# An antibody Fv at the sheet edge of an alpha/beta hydrolase fold

## The covered surface

The binder covers a stretch of beta strand, the loops at its ends and the flanking helices, a surface rich in leucine and phenylalanine. It belongs to an alpha/beta hydrolase fold-5 domain-containing protein from Reticulibacter mediterranei, and the sequence may represent just one domain.

Target: MGGGMACEFVATHANVRGLLLYGTFPGCDLSRRKDLAVTLIYGTQDAVITPAMVTSARSKLPMQTRYVEISGGTHSFFGDYGPQDGDGQATISREEARLQILKASHVLFQQLEP

Starting Fv: VH: QVQLVQSGAEVKKPGSSVKVSCKASGGSFLFFTISWVRQAPGQGLEWMGWINAYDGLKNYAQKFQGRVIITADESSNTAYMELNSLKSEDTAVYYCAKGYFFSSNGVIFEEGEENYIWGQGTMVTVSS VL: DIVLTQTPLSLPVSLGDQASISCRSSQSLDSGFFGNSLHWYLQKPGQSPKLLIYKVSNRASGVPDRFSGSGSGTDFTLKISRVEAEDLGVYFCSQEALFLPRTFGAGTKLELK

Structure prediction before any mutation:
Amino acid sequence: MGGGMACEFVATHANVRGLLLYGTFPGCDLSRRKDLAVTLIYGTQDAVITPAMVTSARSKLPMQTRYVEISGGTHSFFGDYGPQDGDGQATISREEARLQILKASHVLFQQLEP
Amino acid sequence: QVQLVQSGAEVKKPGSSVKVSCKASGGSFLFFTISWVRQAPGQGLEWMGWINAYDGLKNYAQKFQGRVIITADESSNTAYMELNSLKSEDTAVYYCAKGYFFSSNGVIFEEGEENYIWGQGTMVTVSS
Amino acid sequence: DIVLTQTPLSLPVSLGDQASISCRSSQSLDSGFFGNSLHWYLQKPGQSPKLLIYKVSNRASGVPDRFSGSGSGTDFTLKISRVEAEDLGVYFCSQEALFLPRTFGAGTKLELK
Repeated sequence: MGGGMACEFVATHANVRGLLLYGTFPGCDLSRRKDLAVTLIYGTQDAVITPAMVTSARSKLPMQTRYVEISGGTHSFFGDYGPQDGDGQATISREEARLQILKASHVLFQQLEP
Repeated sequence: QVQLVQSGAEVKKPGSSVKVSCKASGGSFLFFTISWVRQAPGQGLEWMGWINAYDGLKNYAQKFQGRVIITADESSNTAYMELNSLKSEDTAVYYCAKGYFFSSNGVIFEEGEENYIWGQGTMVTVSS
Repeated sequence: DIVLTQTPLSLPVSLGDQASISCRSSQSLDSGFFGNSLHWYLQKPGQSPKLLIYKVSNRASGVPDRFSGSGSGTDFTLKISRVEAEDLGVYFCSQEALFLPRTFGAGTKLELK
């Protein structure tokens, strides 16, 4: 998703029906994929992929894209790696953020169920 | 359709290491995860770990932490599992298996059964 | 980790019998990250596991309609309406969750009486 190759894969494969984005945005234009269910999850304290960057990227995503803001979350909450240099300071626990991420992700899975 | 082809059977002595390869064809492994699973004779399946070749994200089962190294080589479309300090209890068939694409950046959801493909297995026998 | 408990561990049958295999999970799968992420595999001697049913009830390509899956929450069932010789082997259930270990049932050996 962060690299052009991953985004290009999604853009060119019609059998891709869903896309979750964790603290990132696409490197290419997916706005015309009206058949693609997208949920973009980001943290308000993410200093690597800031909310302003997410706002600027909205035009590259389908109109029906769901944006989920994790109040107090940082970039490192979206991975199995610890704090990153240049990331913000969290105002919620990793477990609290994980529960919100799971709930948002589950909503997308439910949209993709036949 | 993606296929996973593994390296051939190996006979190893206790204390040595083994490195099993898993080559993908019919699609780039950058767009899915590879899991490693083993099966001792007459026993069930045991997950060892997974890798995403796109960003290098990986996770190891606690039982194998410190003994297993899972790697990927993009240029050859091949994943590897290396198990060190072999014991007779490590005698098993080792499988690689395709899973969903997931990384620290997100998840891609494809329709259908393509996320459940397994390699043919590699028998590793550890005996003195 | 989610523990999957299969019953029975051995299921002797005659050809043409109906067979039923249970898989119980230690936690509800309805609220898991991937939702209905319970799958069934058949492993024949000397072969890798082959997907039969994914996401509880979806038959994989080439799987005959005598195989069906059902269940929700913690209780799942694989049924074979009329056992044929090619159905013999070990059946196991599996589940997956994001960033967590995949787990497997211990297996059910379907064998001739």

All structures and outcomes here are computed predictions, not measurements. Numbering is sequential along each chain. Binder residues carry the prefix VH or VL, and unprefixed residues are the target's.

At the start, CDR-H3 pairs with the backbone between N15 and Y22. CDR-H1 and CDR-H2 meet the helix bearing M5, A6 and F9, while CDR-L1 lies against the helix bearing H106 and F109. Each candidate is compared with its parent, the best design so far.

## The CDR-L1 rim and the CDR-H3 backbone

VL D30H comes out ahead in the prediction and becomes the parent. The aspartate only grazes H106, and the histidine holds no lasting contact, so no new interaction explains the gain. Removing a negative charge from the rim may be what helps.

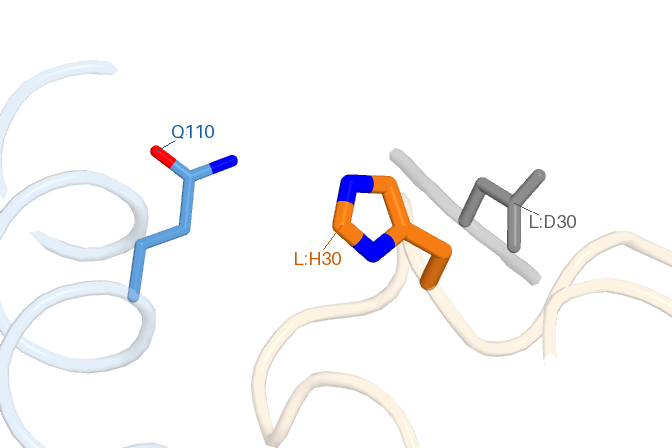
VL D30H near target Q110, with the old side chain gray, the new one orange and target residues blue. In every panel, a dashed line is a polar contact in that particular model; the description keeps to bonds found in a majority of the models.

VH E110P scores far below the parent. The glutamate rests against F9, whereas the proline variant cannot be placed reliably. Proline lacks an amide hydrogen and restricts the backbone, so it plausibly distorts a segment whose neighbors on both sides hydrogen-bond to the target.

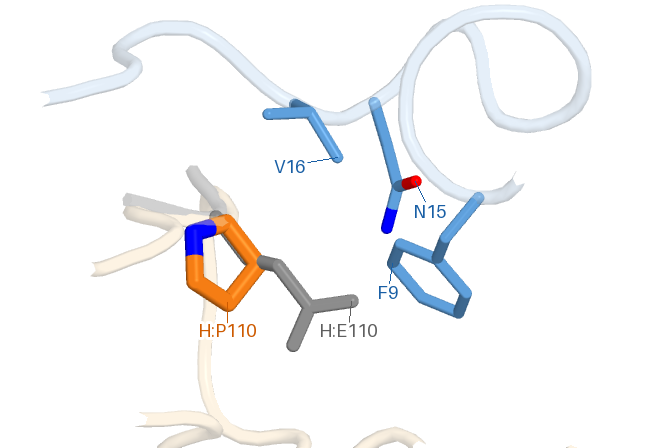
VH E110P with target F9, N15 and V16.

With VH N105L, predicted affinity is lower. The asparagine pairs backbone to backbone with Y22, and with leucine the model finds no dependable binding arrangement. Leucine retains the same backbone groups, which suggests that the polarity or shape of the side chain also matters.

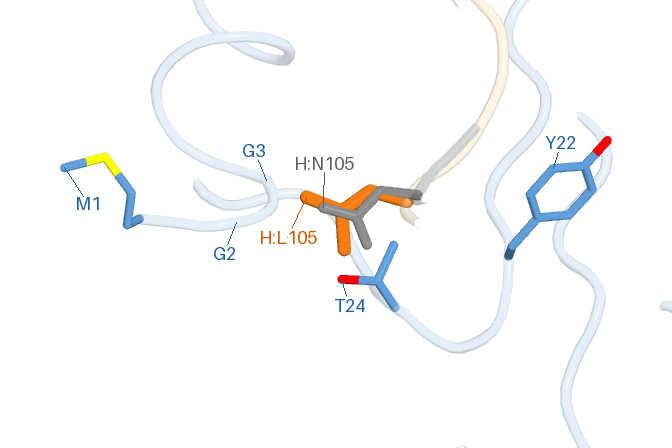
VH N105L with target M1, G2, G3, Y22 and T24.

## CDR-H1 and the N-terminal helix

VH L30R is expected to reduce affinity. The arginine trades leucine's contact with M5 for a salt bridge to E8. VH F31, VH F101 and VH E110 gain contacts, but VH I108 loses V10. A salt bridge must pay for displacing water from both charges, and this one apparently does not compensate for the lost nonpolar packing.

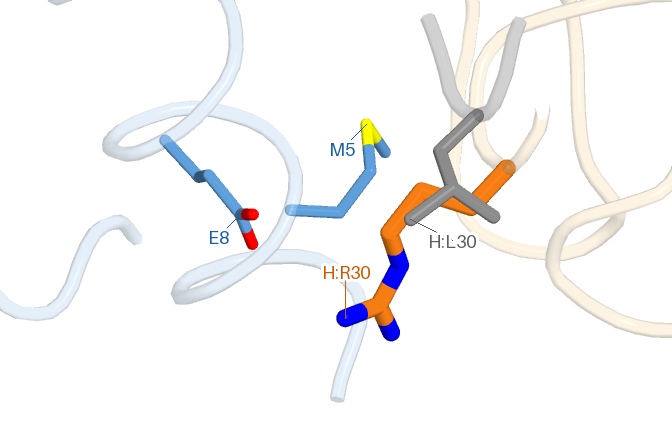
VH L30R with target M5 and E8.

## CDR-H3 along the strand

VH F109M scores level with the parent, which stays in place. Methionine preserves the backbone hydrogen bonds to R17 and G18, covers G18, L108, F109 and L112 as phenylalanine does, and also reaches L20. A flexible hydrophobic chain seems to serve as well as a ring.

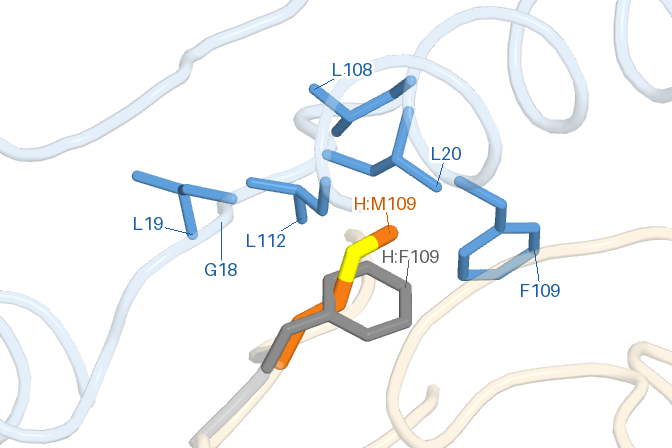
VH F109M with target G18, L19, L20, L108, F109 and L112.

VH E111Q comes out behind in the prediction. The glutamate lies along R17, forms a salt bridge with it and pairs with the N15 backbone, while the glutamine variant's pose is uncertain. The two side chains are nearly the same size, so the missing charge is the likely cause.

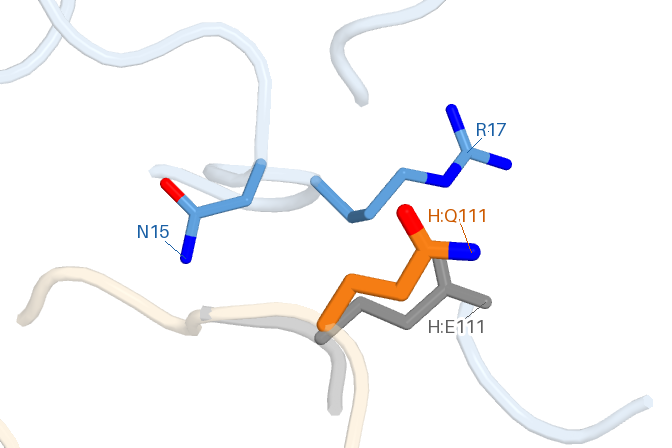
VH E111Q with target N15 and R17.

VH G106Y is expected to enhance affinity and is carried forward. Glycine merely skims L20 and Y22. Tyrosine settles among G3, A6, C7, L19, L21 and T24, with hydrogen bonds to the backbone of G3, F25 and G27. VH N105 adds a side-chain hydrogen bond to the Y22 backbone and contact with T24, and VH F101 reaches A6. The ring appears to fill a vacant, largely nonpolar pocket that also offers partners for its hydroxyl.

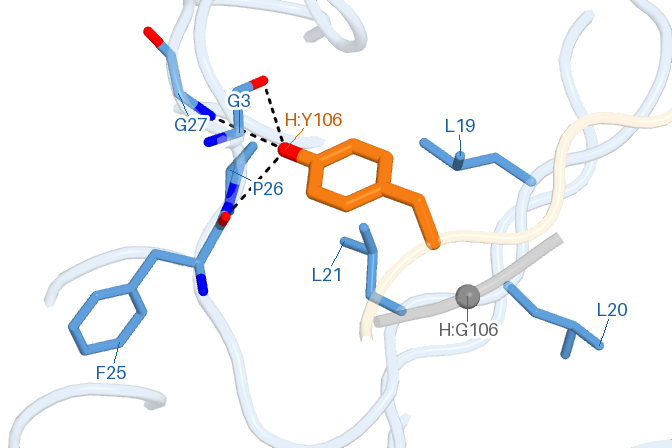
VH G106Y with target G3, L19, L20, L21, F25, P26 and G27.

VH F109Y leaves predicted affinity about the same and is not adopted. The backbone pairing survives, as do contacts with G18, F109 and L112, but those with L20 and L108 lapse. VH F101 also loses A6, and VL H30 loses a contact with H106 seen in this parent. The added hydroxyl seems tolerated without being useful.

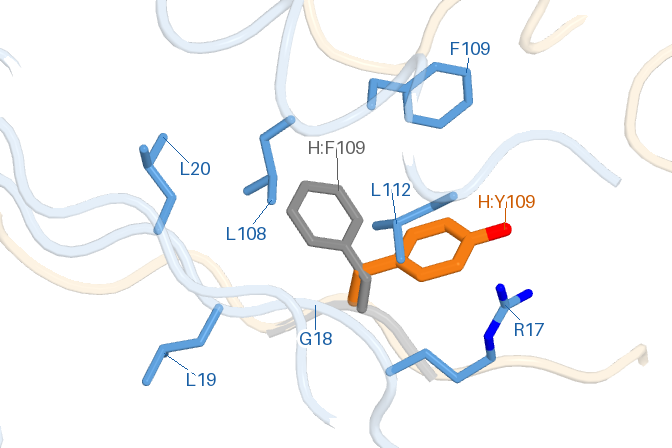
VH F109Y with target R17, G18, L19, L20, L108, F109 and L112.

## Around the target's C-terminal end

VL H30I scores above the parent and replaces it. Isoleucine touches H106 less than histidine does, so direct contact does not explain the result. Elsewhere, VL F33 gains L20, and VH N105 gains packing with Y22 and a hydrogen bond to the F78 backbone. The branched side chain may act indirectly, by changing how CDR-L1 sits.

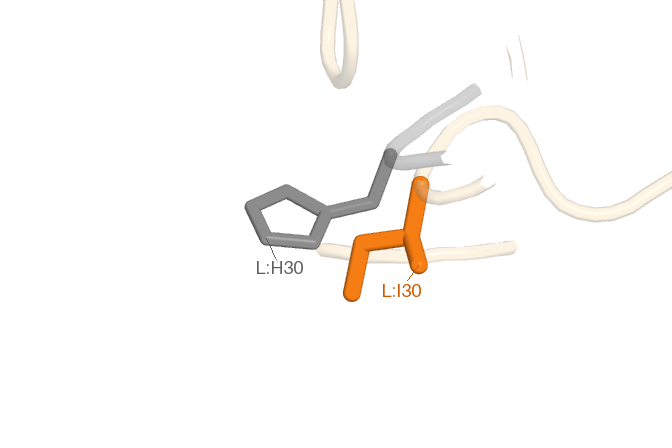
VL H30I, with the old binder laid onto the new pose and no target residue close enough to draw.

Predicted affinity is much lower with VL Y54D. This framework tyrosine only brushes P114, and aspartate makes no persistent contact. Yet VH N105 loses its Y22 packing and F78 hydrogen bond, and VH V107 loses its packing with L20. The short, charged side chain may weaken support for the binding loops or be repelled by nearby E113.

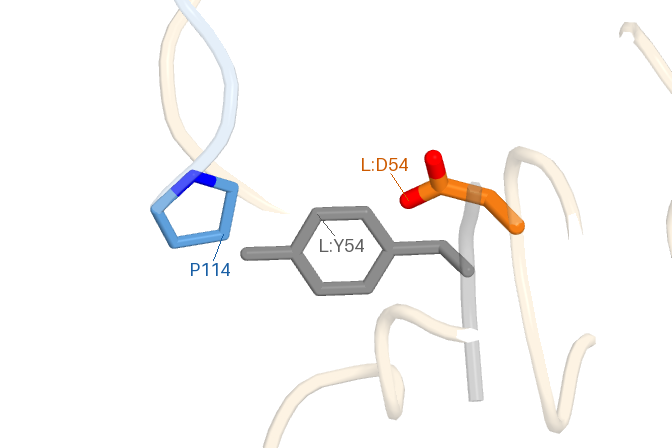
VL Y54D with target P114.

VH F109N falls far behind in the prediction. Phenylalanine covers the patch formed by G18, L108, F109 and L112, and with asparagine no trustworthy pose emerges. Since methionine and tyrosine are both tolerated, the requirement appears to be a large, mostly nonpolar side chain.

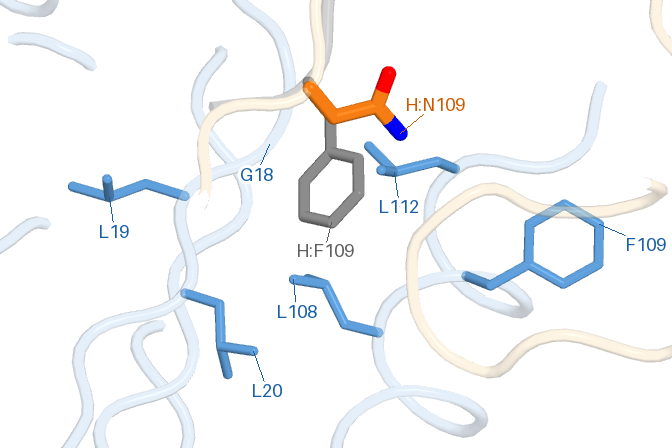
VH F109N with target G18, L19, L20, L108, F109 and L112.

VL Y54I comes out roughly even in the prediction, and the parent is retained. The faint P114 contact disappears, while VH E111 gains packing with N15. That contact therefore seems dispensable, and the aspartate penalty more likely reflects charge or lost hydrophobic bulk than the absence of a ring.

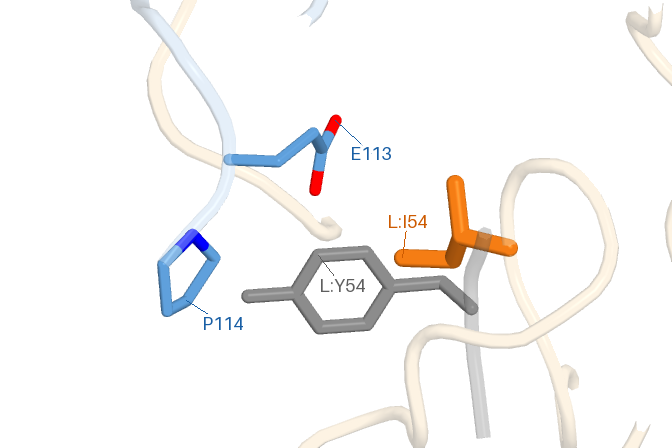
VL Y54I with target E113 and P114.

## Hydrogen bonds to the target backbone

VH N105S scores below the parent. Serine keeps the backbone pairing with Y22 and the T24 contact, but gives up the Y22 packing and the side-chain hydrogen bonds to the Y22 and F78 backbones. VH Y106 also loses its bond to G27. With leucine disfavored too, the site appears to need both the reach and the polarity of asparagine.

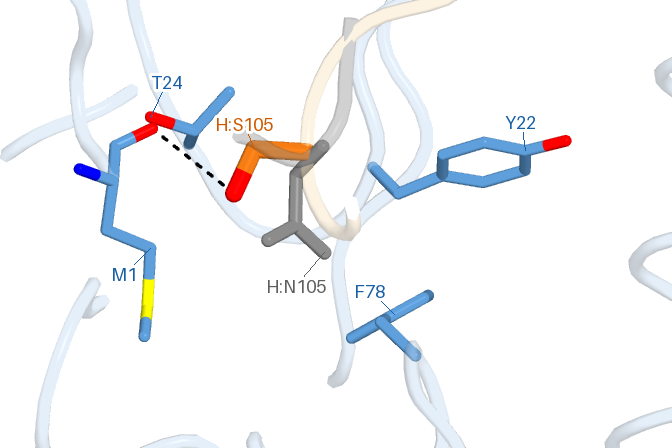
VH N105S with target M1, Y22, T24 and F78.

For VH Y54I, in CDR-H2, predicted affinity is lower. The tyrosine lies against M5 and A6 and hydrogen-bonds to the backbone of G2 and A6, whereas isoleucine hardly reaches these residues. VH N105 also loses its Y22 packing and F78 bond. A shorter side chain without a hydroxyl seems unable to hold this end of the helix.

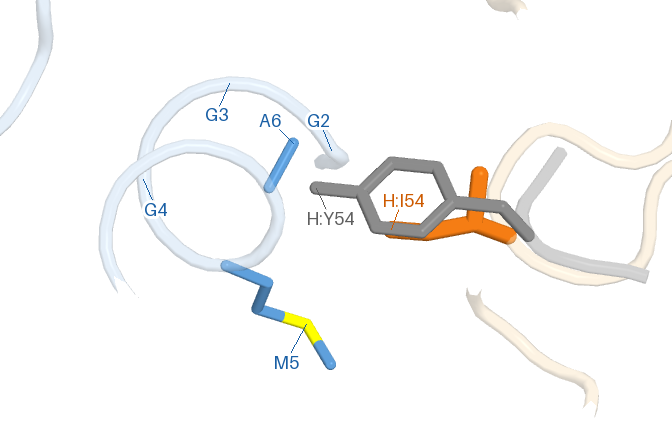
VH Y54I with target G2, G3, G4, M5 and A6.

## The helix face around F109

VH Y100N is expected to reduce affinity. Tyrosine makes only glancing contact with F109, and asparagine makes no stable contact. Hydrogen bonds vanish elsewhere, from VH Y54 to A6, VH N105 to F78 and VH E114 to N15. These scattered losses suggest that the ring helps shape CDR-H3.

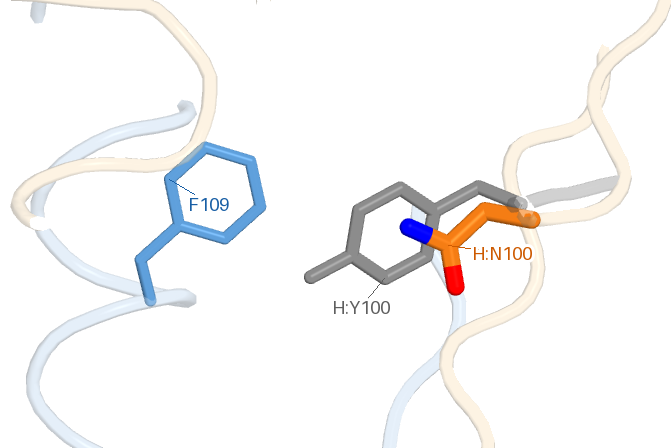
VH Y100N with target F109.

VL G35K scores well below the parent, a large drop. Glycine sits lightly beside H106, while lysine reaches E113 without forming a salt bridge. VH Y106, VH F109 and VH E110 gain contacts, but VH Y54 loses its M5 packing and A6 hydrogen bond, and VH N105 its Y22 packing. The contacts do not clearly explain the size of the drop, though the loop may need glycine's small size or backbone freedom.

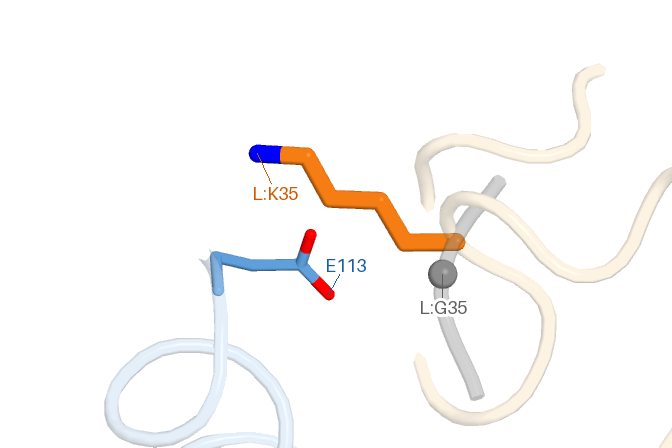
VL G35K with target E113, the old binder laid onto the new pose.

VL F34L comes out ahead in the prediction and is kept. Leucine lies against F109 just as phenylalanine does. The differences are next door, where the VL S31 backbone gains a hydrogen bond to R98 and VL F33 reaches Y22 and I101. The smaller side chain probably lets CDR-L1 settle closer to the helix.

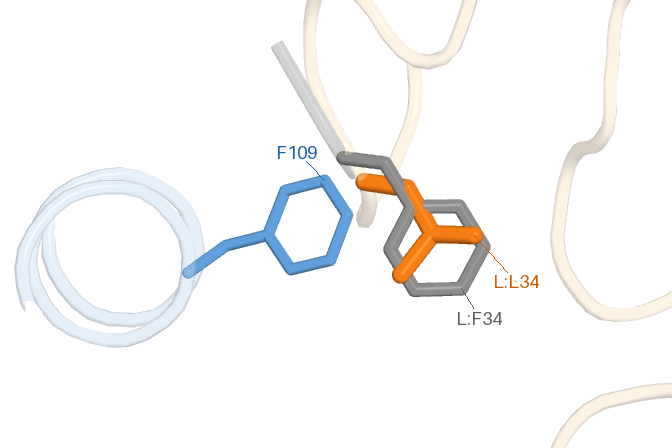
VL F34L with target F109.

## The assembled interface

The best design overall combines VH G106Y with VL D30I/F34L. Its predicted affinity is much higher than that of the starting Fv, and its interface is modelled with confidence.

Final Fv: VH: QVQLVQSGAEVKKPGSSVKVSCKASGGSFLFFTISWVRQAPGQGLEWMGWINAYDGLKNYAQKFQGRVIITADESSNTAYMELNSLKSEDTAVYYCAKGYFFSSNYVIFEEGEENYIWGQGTMVTVSS VL: DIVLTQTPLSLPVSLGDQASISCRSSQSLISGFLGNSLHWYLQKPGQSPKLLIYKVSNRASGVPDRFSGSGSGTDFTLKISRVEAEDLGVYFCSQEALFLPRTFGAGTKLELK

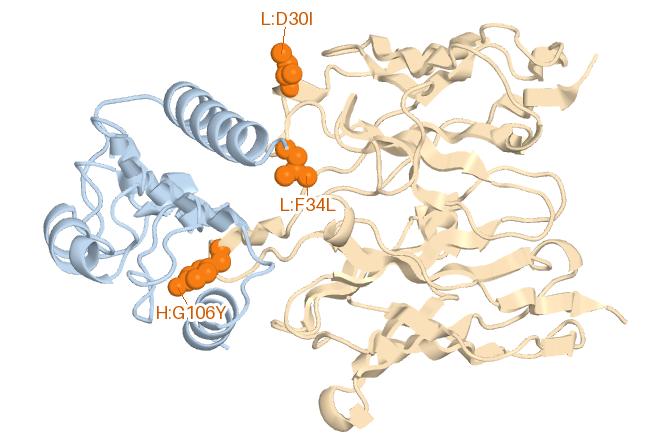
The whole final complex, with the target pale blue, the binder pale orange and side chains that differ from the start as orange spheres.

## What the target asks of a binder

The predictions favor a CDR-H3 that pairs with the target's backbone and matches each side chain to its surroundings. They prefer asparagine at VH 105 for the Y22 and F78 backbones, tyrosine at VH 106 for the pocket by L19 and L21, a large hydrophobic residue at VH 109 beside L108, F109 and L112, and glutamate at VH 111 opposite R17.

Around that core, they favor tyrosine at VH 54 and VH 100, leucine over arginine at VH 30, and tyrosine or isoleucine at VL 54. In CDR-L1, the preferred set is isoleucine at VL 30, leucine at VL 34 and glycine at VL 35.

They disfavor most strongly proline at VH 110, a small polar residue at VH 109, aspartate at VL 54 and lysine at VL 35. Positions with little direct contact still deserve care, because edits there can shift predicted contacts across the whole interface.